Designing a minibinder against a Saitoella complicata globin

The binder covers a mostly helical surface of a globin domain-containing protein from Saitoella complicata, where hydrophobic side chains lie among polar and charged ones. Every structure and outcome here reflects a model's prediction, and none comes from an experiment.

Target sequence: MKGFRKQQEKKEASPPPVLMSEEEIKVVRDSWYQVMHPTSSTPQKFIKTPLSLQQEYPFAPPLSPASLFTYTFYSNLFILHPELRSMFSNIHAQSAALAGVVSTSVNMLNNIEALAPKLEAMGRAHRDLYNVKSEMYETVGEVLLLSLRERLGEGWSGSIEKGILIFPNIP

Starting binder, 85 residues: GKIERLRKTAEEGFDFARELLEEAARNNPELSDEIREVIDELDDSRRKAEEIFRDDPDDPNFIEKLQATKPDSGFSPFAVIALFL

Computed backbone of the complex, before any changes:
Amino acid sequence: MKGFRKQQEKKEASPPPVLMSEEEIKVVRDSWYQVMHPTSSTPQKFIKTPLSLQQEYPFAPPLSPASLFTYTFYSNLFILHPELRSMFSNIHAQSAALAGVVSTSVNMLNNIEALAPKLEAMGRAHRDLYNVKSEMYETVGEVLLLSLRERLGEGWSGSIEKGILIFPNIP
Amino acid sequence: GKIERLRKTAEEGFDFARELLEEAARNNPELSDEIREVIDELDDSRRKAEEIFRDDPDDPNFIEKLQATKPDSGFSPFAVIALFL
């Protein structure tokens, strides 16, 4: 069993059989670009923002489409799972960091071998240092997909869903 | 043994989370102040964890103390990454 990167021994490594074709990478990048640069044909429905999120941004609307996506994400998360609200501090800064990390990760898809070990190491740290359970990652993943569908509207496709599922689950 | 593996896991997680956050700040200047706040929270959590690894490795409550270094949300800089893991 030489360094085989199957799920059993590769928990600390990214999904080694990540087989993203250039076409799949393009779909993911184009979809994220559309989220970041919405047009009049893309639904621009107002985020169903909980009052507490509005209090954290009392002086400014979302500064960018990335902030709009992350507002959508946190709004959906807290509407569907209100018990999680207390687990998030500083939503403003974490929203910006989420958007920035997603953009950076999308830009690195052509070099997934460099990105994947970093994601795995961070996942291990969450599990081992902070005892984050797999149910939390499933919940976050479901809300992420919902929020992407809302932002993309007619632009949603199965290729986008496949691209999001490329990142491994925390063991 | 176990404590040393956990310390290494923590160092790798902090290093890579910080690297991604700094890259995100460079690539998104309009968000850099907010992302810097998250980096500062990461650095603070890292410092607290390092103190526990150094000062209290034999404490029977070591794991509980370590878990208490996370931000109140449980989603400090690592929560930014939970979507991908």
């Amino acid at each position: 069993m030489k360094g085989f990167r199957k799920q059993q021994e590769k928990k600390e490594a990214s999904p080694p059989p990540v087989l993203m074709s250039e076409e799949e990478i393009k779909v993911v990048r184009d979809s994220w670009y559309q989220v970041m640069h919405p047009t009049s044909s893309t639904p621009q429905k107002f985020i169903k923002t909980p009052l507490s999120l509005q209090q954290e941004y009392p002086f400014a609307p979302p500064l960018s489409p990335a902030s709009l996506f992350t507002y959508t994400f946190y709004s959906n998360l807290f509407i569907l799972h209100p018990e999680l609200r207390s687990m998030f501090s500083n939503i403003h800064a974490q929203s910006a960091a989420l958007a920035g990390v997603v953009s950076t990760s999308v830009n690195m898809l052509n070099n997934i071998e460099a990105l994947a070990p970093k994601l795995e190491a961070m996942g291990r740290a969450h599990r081992d240092l902070y005892n984050v359970k797999s149910e939390m990652y499933e919940t976050v993943g479901e809300v992420l997909l919902l929020s992407l569908r809302e932002r993309l509207g007619e632009g949603w496709s199965g290729s986008i869903e496949k691209g999001i599922l490329i990142f491994p689950n925390i063991p | 043994g176990k404590i040393e593996r956990l310390r290494k896991t923590a160092e790798e997680g902090f290093d890579f989370a910080r690297e991604l956050l700094e890259e995100a700040a460079r690539n998104n200047p309009e968000l850099s102040d907010e992302i810097r706040e998250v980096i500062d929270e990461l650095d603070d959590s890292r410092r607290k964890a390092e103190e526990i690894f150094r000062d209290d490795p034999d404490d029977p409550n070591f794991i509980e103390k370590l878990q208490a270094t996370k931000p109140d949300s449980g989603f400090s800089p690592f929560a930014v990454i939970a979507l991908f893991l």

All substitutions are in the binder, and target residues are marked as such. Each design is compared with the working design, the best so far, and its substitutions carry forward only if it improves on it.

1. Problem: What do A24E and L66G do? Solution: Predicted binding is much weaker. A24, in helix 1, sits against target G100 and V101, where a larger, charged glutamate may not fit. L66 only grazes the target, but glycine could loosen helix 3. The complex cannot be placed reliably, so both explanations are tentative.

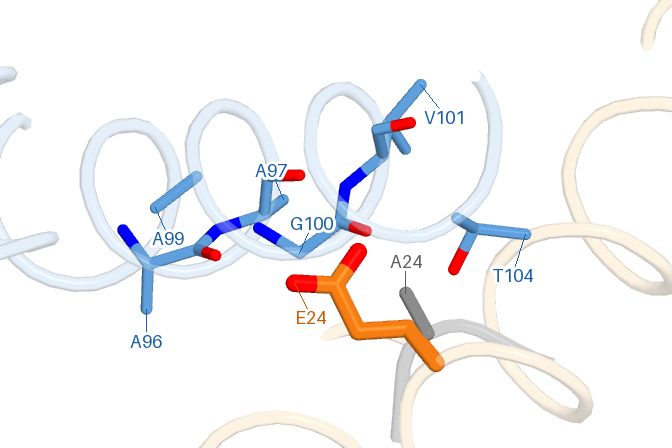
A24E overlaid on the earlier pose near target G100 and V101, with the old side chain gray, the new one orange and target residues blue. Here and below, any dashes link polar atoms that lie close in one sampled model; the text counts only contacts that most of the models share.

2. Problem: How do A17I and F84L fare? Solution: They are predicted to be damaging. A17 rests on target M122, and F84, in helix 4, on target V102 and F167. Isoleucine could crowd the first site or leucine underfill the second, but the new pose is too uncertain to tell.

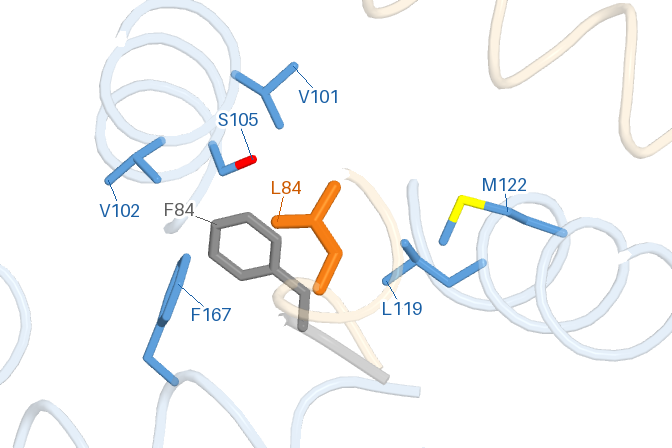
F84L near target V102 and F167.

3. Problem: What about L6N with E30D? Solution: Predicted binding is weaker, with no dependable pose. E30 has no lasting target contact, whereas L6 lies against target D128 and L129. Polar asparagine plausibly suits that leucine neighbor poorly, though neither substitution is tested alone.

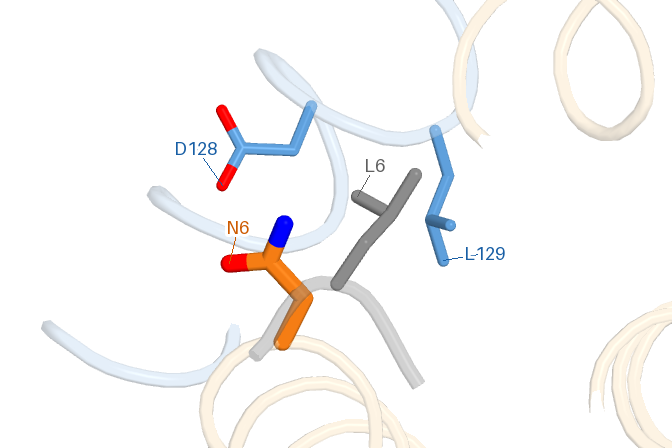
L6N beside target D128 and L129.

4. Problem: What follows from F75R in helix 4? Solution: It is predicted to be tolerated. The phenylalanine touches target M87, F88 and M136, and its backbone hydrogen-bonds to target Q94. Arginine keeps only M87, perhaps through its long aliphatic stem. The ring seems dispensable here.

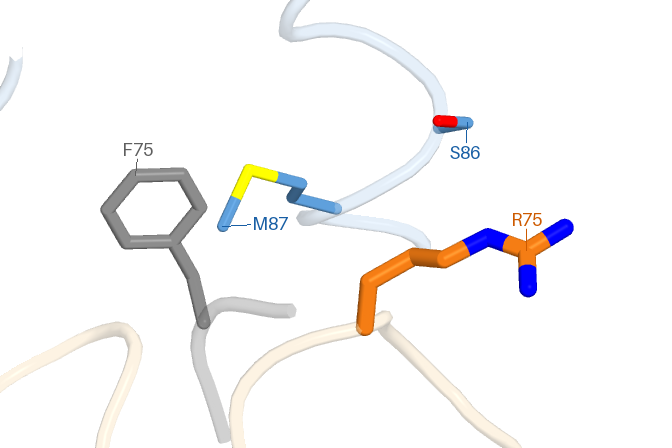
F75R near target M87, with the old binder overlaid on the new pose.

5. Problem: Does S73D change anything? Solution: Predicted binding holds steady. Serine and aspartate both merely skim the target around M87 to S89, which may leave room for a charge. Binder F84 gains contact with target S105, while binder F75 loses its backbone bond to target Q94.

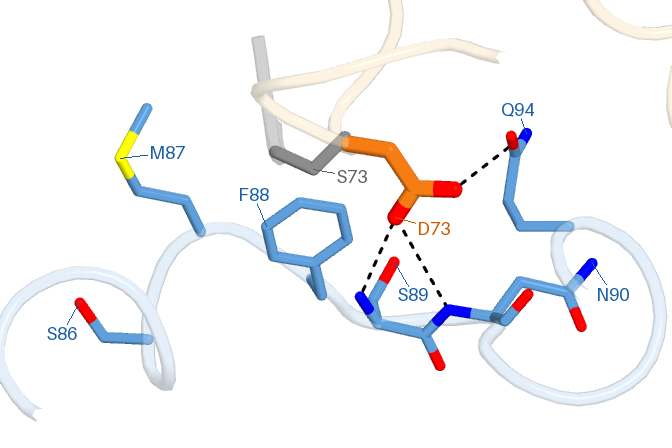
S73D near target M87, F88 and S89.

6. Problem: What does Q67N do in helix 3? Solution: It is predicted to be neutral. Glutamine brushes target L129 to N131, while the shorter asparagine hydrogen-bonds to the backbone of L129. Binder F84 meanwhile loses contact with target V102 and F167, possibly offsetting the gain.

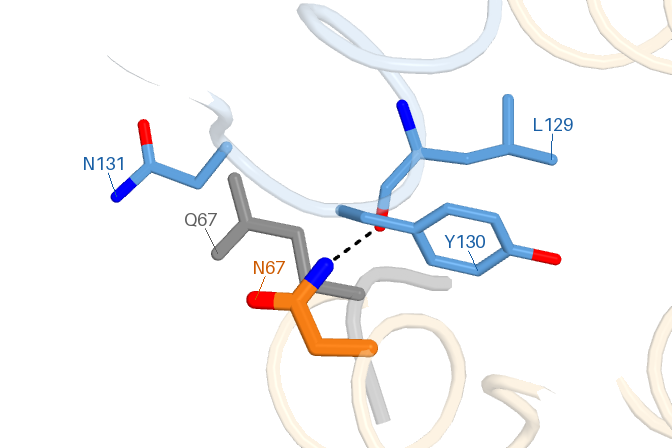
Q67N beside target L129, Y130 and N131.

7. Problem: How does E30I fare in helix 2? Solution: The prediction is essentially unchanged. Neither side chain engages the target consistently, so the added hydrophobic surface apparently finds no partner. The working design is still the starting one.

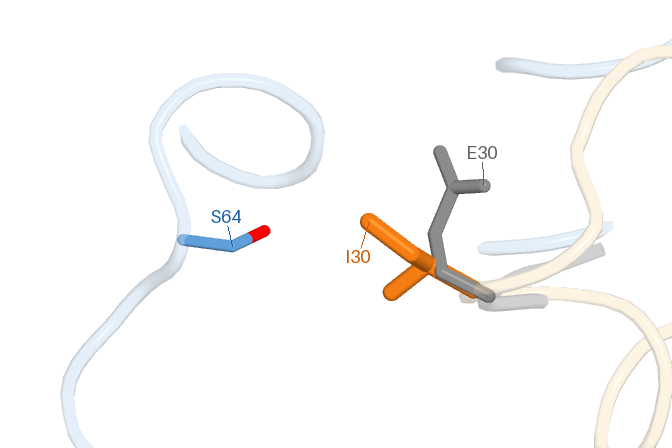
E30I with target S64.

8. Problem: What comes of I63M in helix 3? Solution: It is predicted to be advantageous and enters the working design. Isoleucine makes no stable contact, and flexible methionine only just reaches target D128. Elsewhere, binder S76 meets target F88 and binder F75 loses its backbone bond to target Q94. These small shifts do not clearly explain the gain.

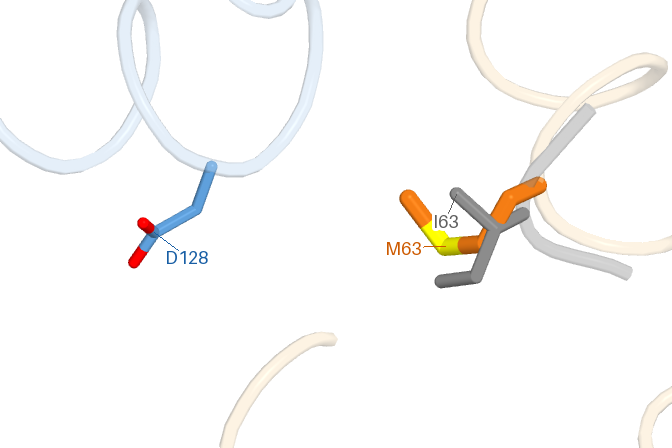
I63M near target D128.

9. Problem: What happens with E19L and E37W? Solution: Predicted binding is weaker. Leucine gives up E19's salt bridge to target K118. Tryptophan lies against target N90 and A93 but lacks E37's hydrogen bond to N90. Binder E12 also loses its salt bridge to target R124. New packing elsewhere apparently cannot make up for these polar pairs.

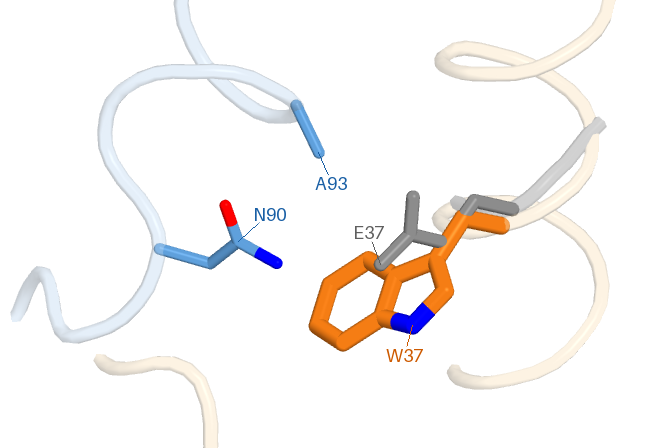
E37W beside target N90 and A93.

10. Problem: How do D72S and S76T affect helix 4? Solution: Predicted binding is stronger, and both join the working design. D72 only skims target S89, whereas S72 hydrogen-bonds through its backbone to target Q94. Threonine keeps S76's contacts with target F88 and Q94, and binder F78 reaches target M122. Small, uncharged residues may seat this helix better, though the credit cannot be divided.

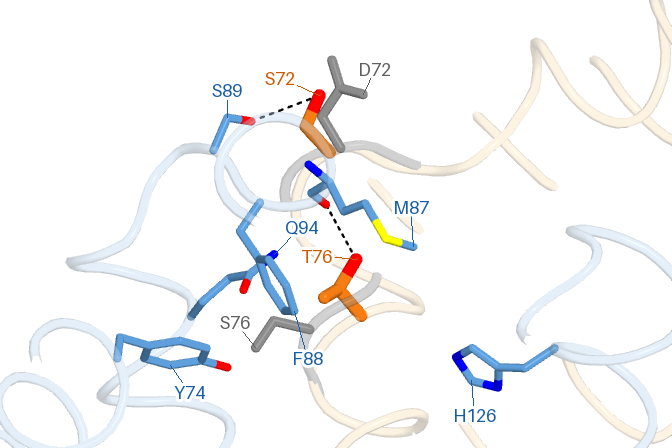
D72S and S76T near target F88, S89 and Q94.

11. Problem: What do E34I and F75I bring? Solution: The pair is predicted to be damaging. In helix 2, isoleucine retains E34's packing against target H92, A93 and A96 but cannot hydrogen-bond to H92. F75 by now only grazes target H126, and I75 has no lasting contact. The missing bond may matter, as may isoleucine's branched shape.

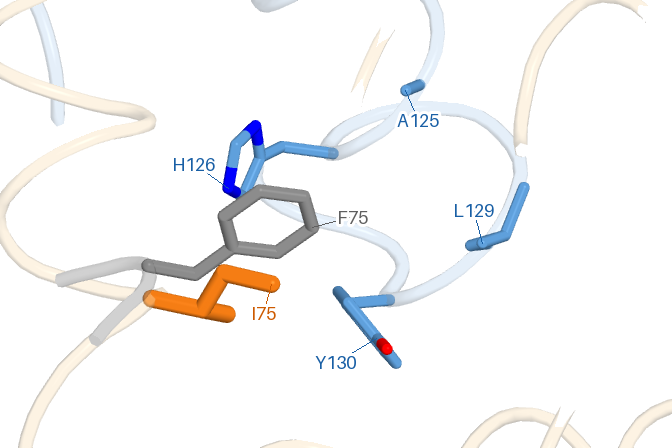
F75I near target H126 and Y130.

12. Problem: What about E19R, F75E and A82V together? Solution: Predicted binding is far weaker. Arginine replaces the salt bridge to target K118 with neighboring positive charges, a likely source of repulsion. E75 puts an acid against hydrophobic target M87, and V82 reaches target M122, which alanine does not. Binder E12's salt bridge to target R124 also disappears. No single cause is isolated.

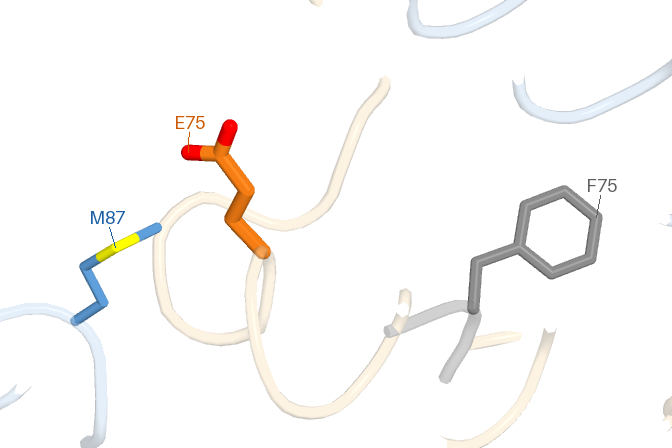
F75E near target M87, with the old binder overlaid on the new pose.

13. Problem: What does K70N do in the loop before helix 4? Solution: It is predicted to be tolerated but is not kept. Both side chains rest against target Y130, suggesting that this contact does not need a positive charge.

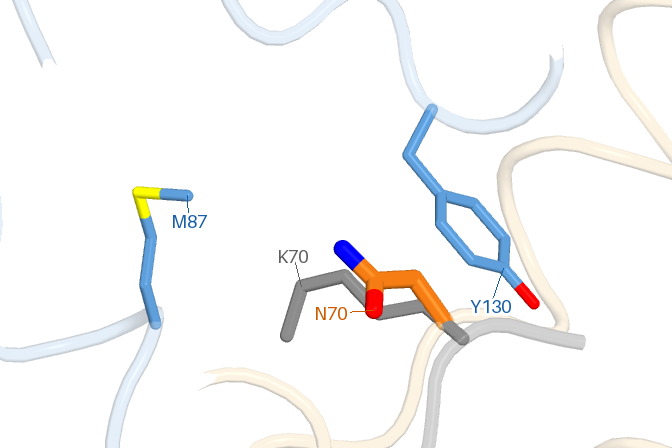
K70N near target M87 and Y130.

14. Problem: What follows from F16A in helix 1? Solution: Predicted binding is stronger, so the working design takes the alanine. The ring covers target K118, A121 and M122. Alanine still touches K118, and binder L20 now does too. Removing bulk may let the helix settle more comfortably.

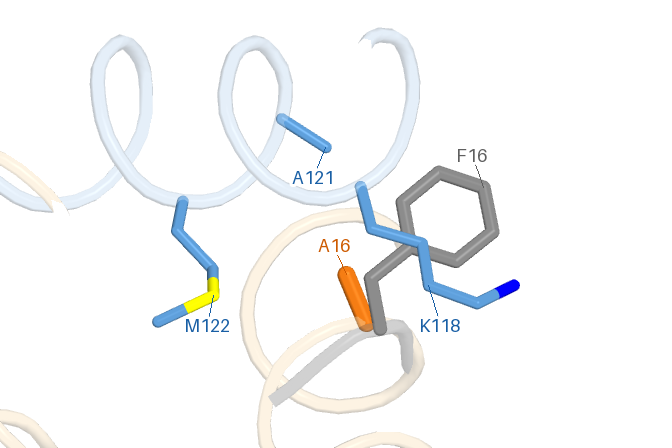
F16A beside target K118, A121 and M122.

15. Problem: How do L66I, F78L and L85Q fare? Solution: Together they are predicted to be advantageous, and all three carry forward. I66 sits against target L129, which leucine only brushed. Position 78 moves from target H126 to Y137, and the terminal Q85 also meets Y137, where L85 grazed target F167 to I170. Better shape matching is plausible, but individual contributions are unknown.

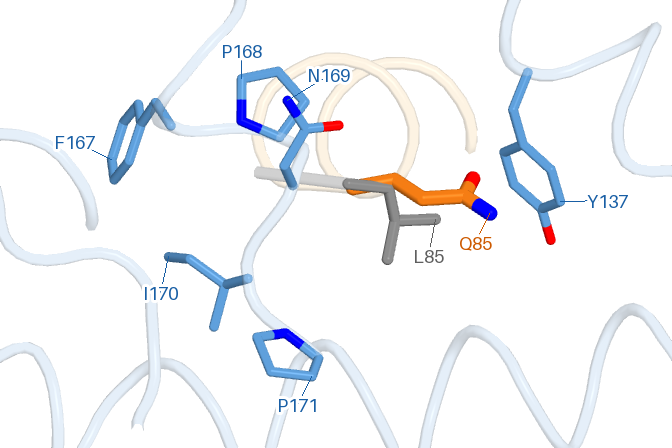
L85Q near target Y137, F167 and I170.

16. Problem: What comes of T9I with G74L? Solution: Predicted binding stays level, and neither is kept from this design. I9 preserves threonine's contacts with target R124, A125 and D128. Where glycine made only glancing contact, L74 touches target Y130 and hydrogen-bonds through its backbone to target H126. Losing binder E19's salt bridge to target K118 may cancel the benefit.

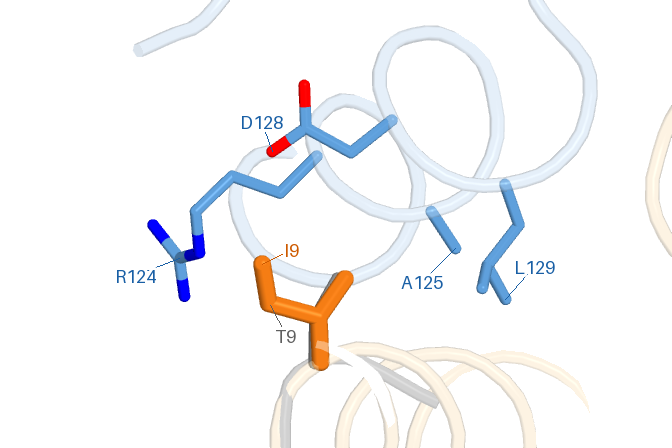
T9I beside target R124, A125 and D128.

17. Problem: What about G74L with P77L? Solution: Predicted binding is stronger, and both enter the working design. L74 again makes its backbone bond to target H126, and packs against that residue and target Y130. L77 keeps proline's contact with target M122 and adds V101. Leucines may fill this hydrophobic surface and steady helix 4. The preceding design hints that P77L matters, but it also carried T9I, so neither leucine is isolated.

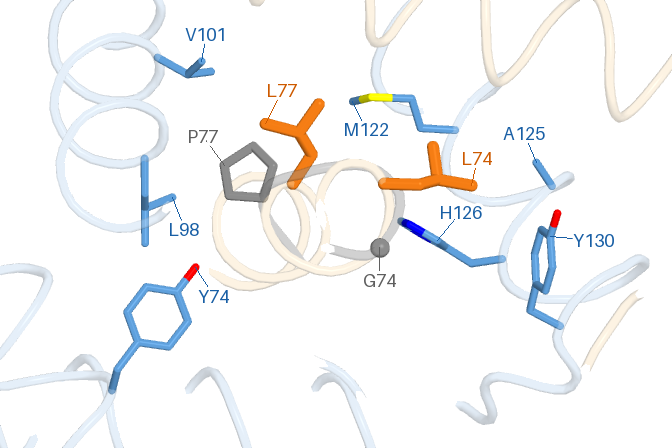
G74L and P77L near target V101, M122, H126 and Y130.

That last design is the best overall, with a confidently modelled interface and predicted binding far stronger than the start. It carries F16A, I63M, L66I, D72S, G74L, S76T, P77L, F78L and L85Q.

Final binder: GKIERLRKTAEEGFDAARELLEEAARNNPELSDEIREVIDELDDSRRKAEEIFRDDPDDPNFMEKIQATKPSSLFTLLAVIALFQ

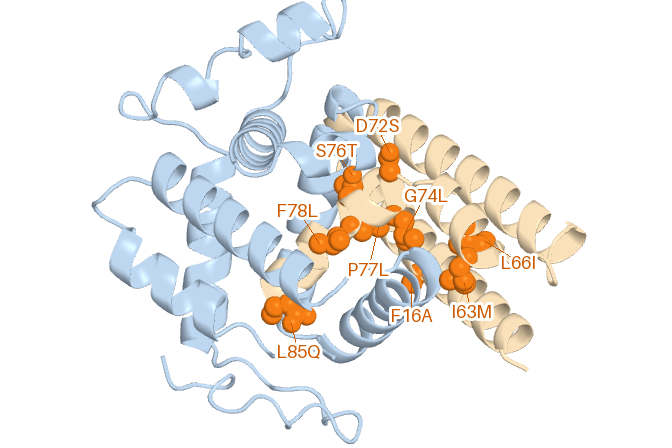
The final complex, with the target pale blue, the binder pale orange and side chains that differ from the start as orange spheres.

The predictions favor a largely hydrophobic helix 4 at the heart of the interface. Binder leucines at 74, 77 and 78 cover target Y130, V101, M122 and Y137, while I81, L83 and F84 extend the packing to target L119, V102 and L109. Small hydroxyl-bearing residues at binder 72 and 76 supply hydrogen bonds to target S89 and Q94, and binder L6, M63 and I66 gather around target L129.

Along helix 1, the predictions favor alanine at 16, retaining the alanines at 17 and 24, and glutamates at 12 and 19 facing target R124 and K118. Helix 2 keeps E34 against target A93 and A96, and E37 bonded to target N90. Binder positions 30, 70 and 73 look more forgiving. The changes to avoid, with the caution that each was tested alongside others, are bulk at 17 or 24, a polar residue at 6, glycine at 66, removing the glutamates at 34 or 37, and a positive charge facing target K118.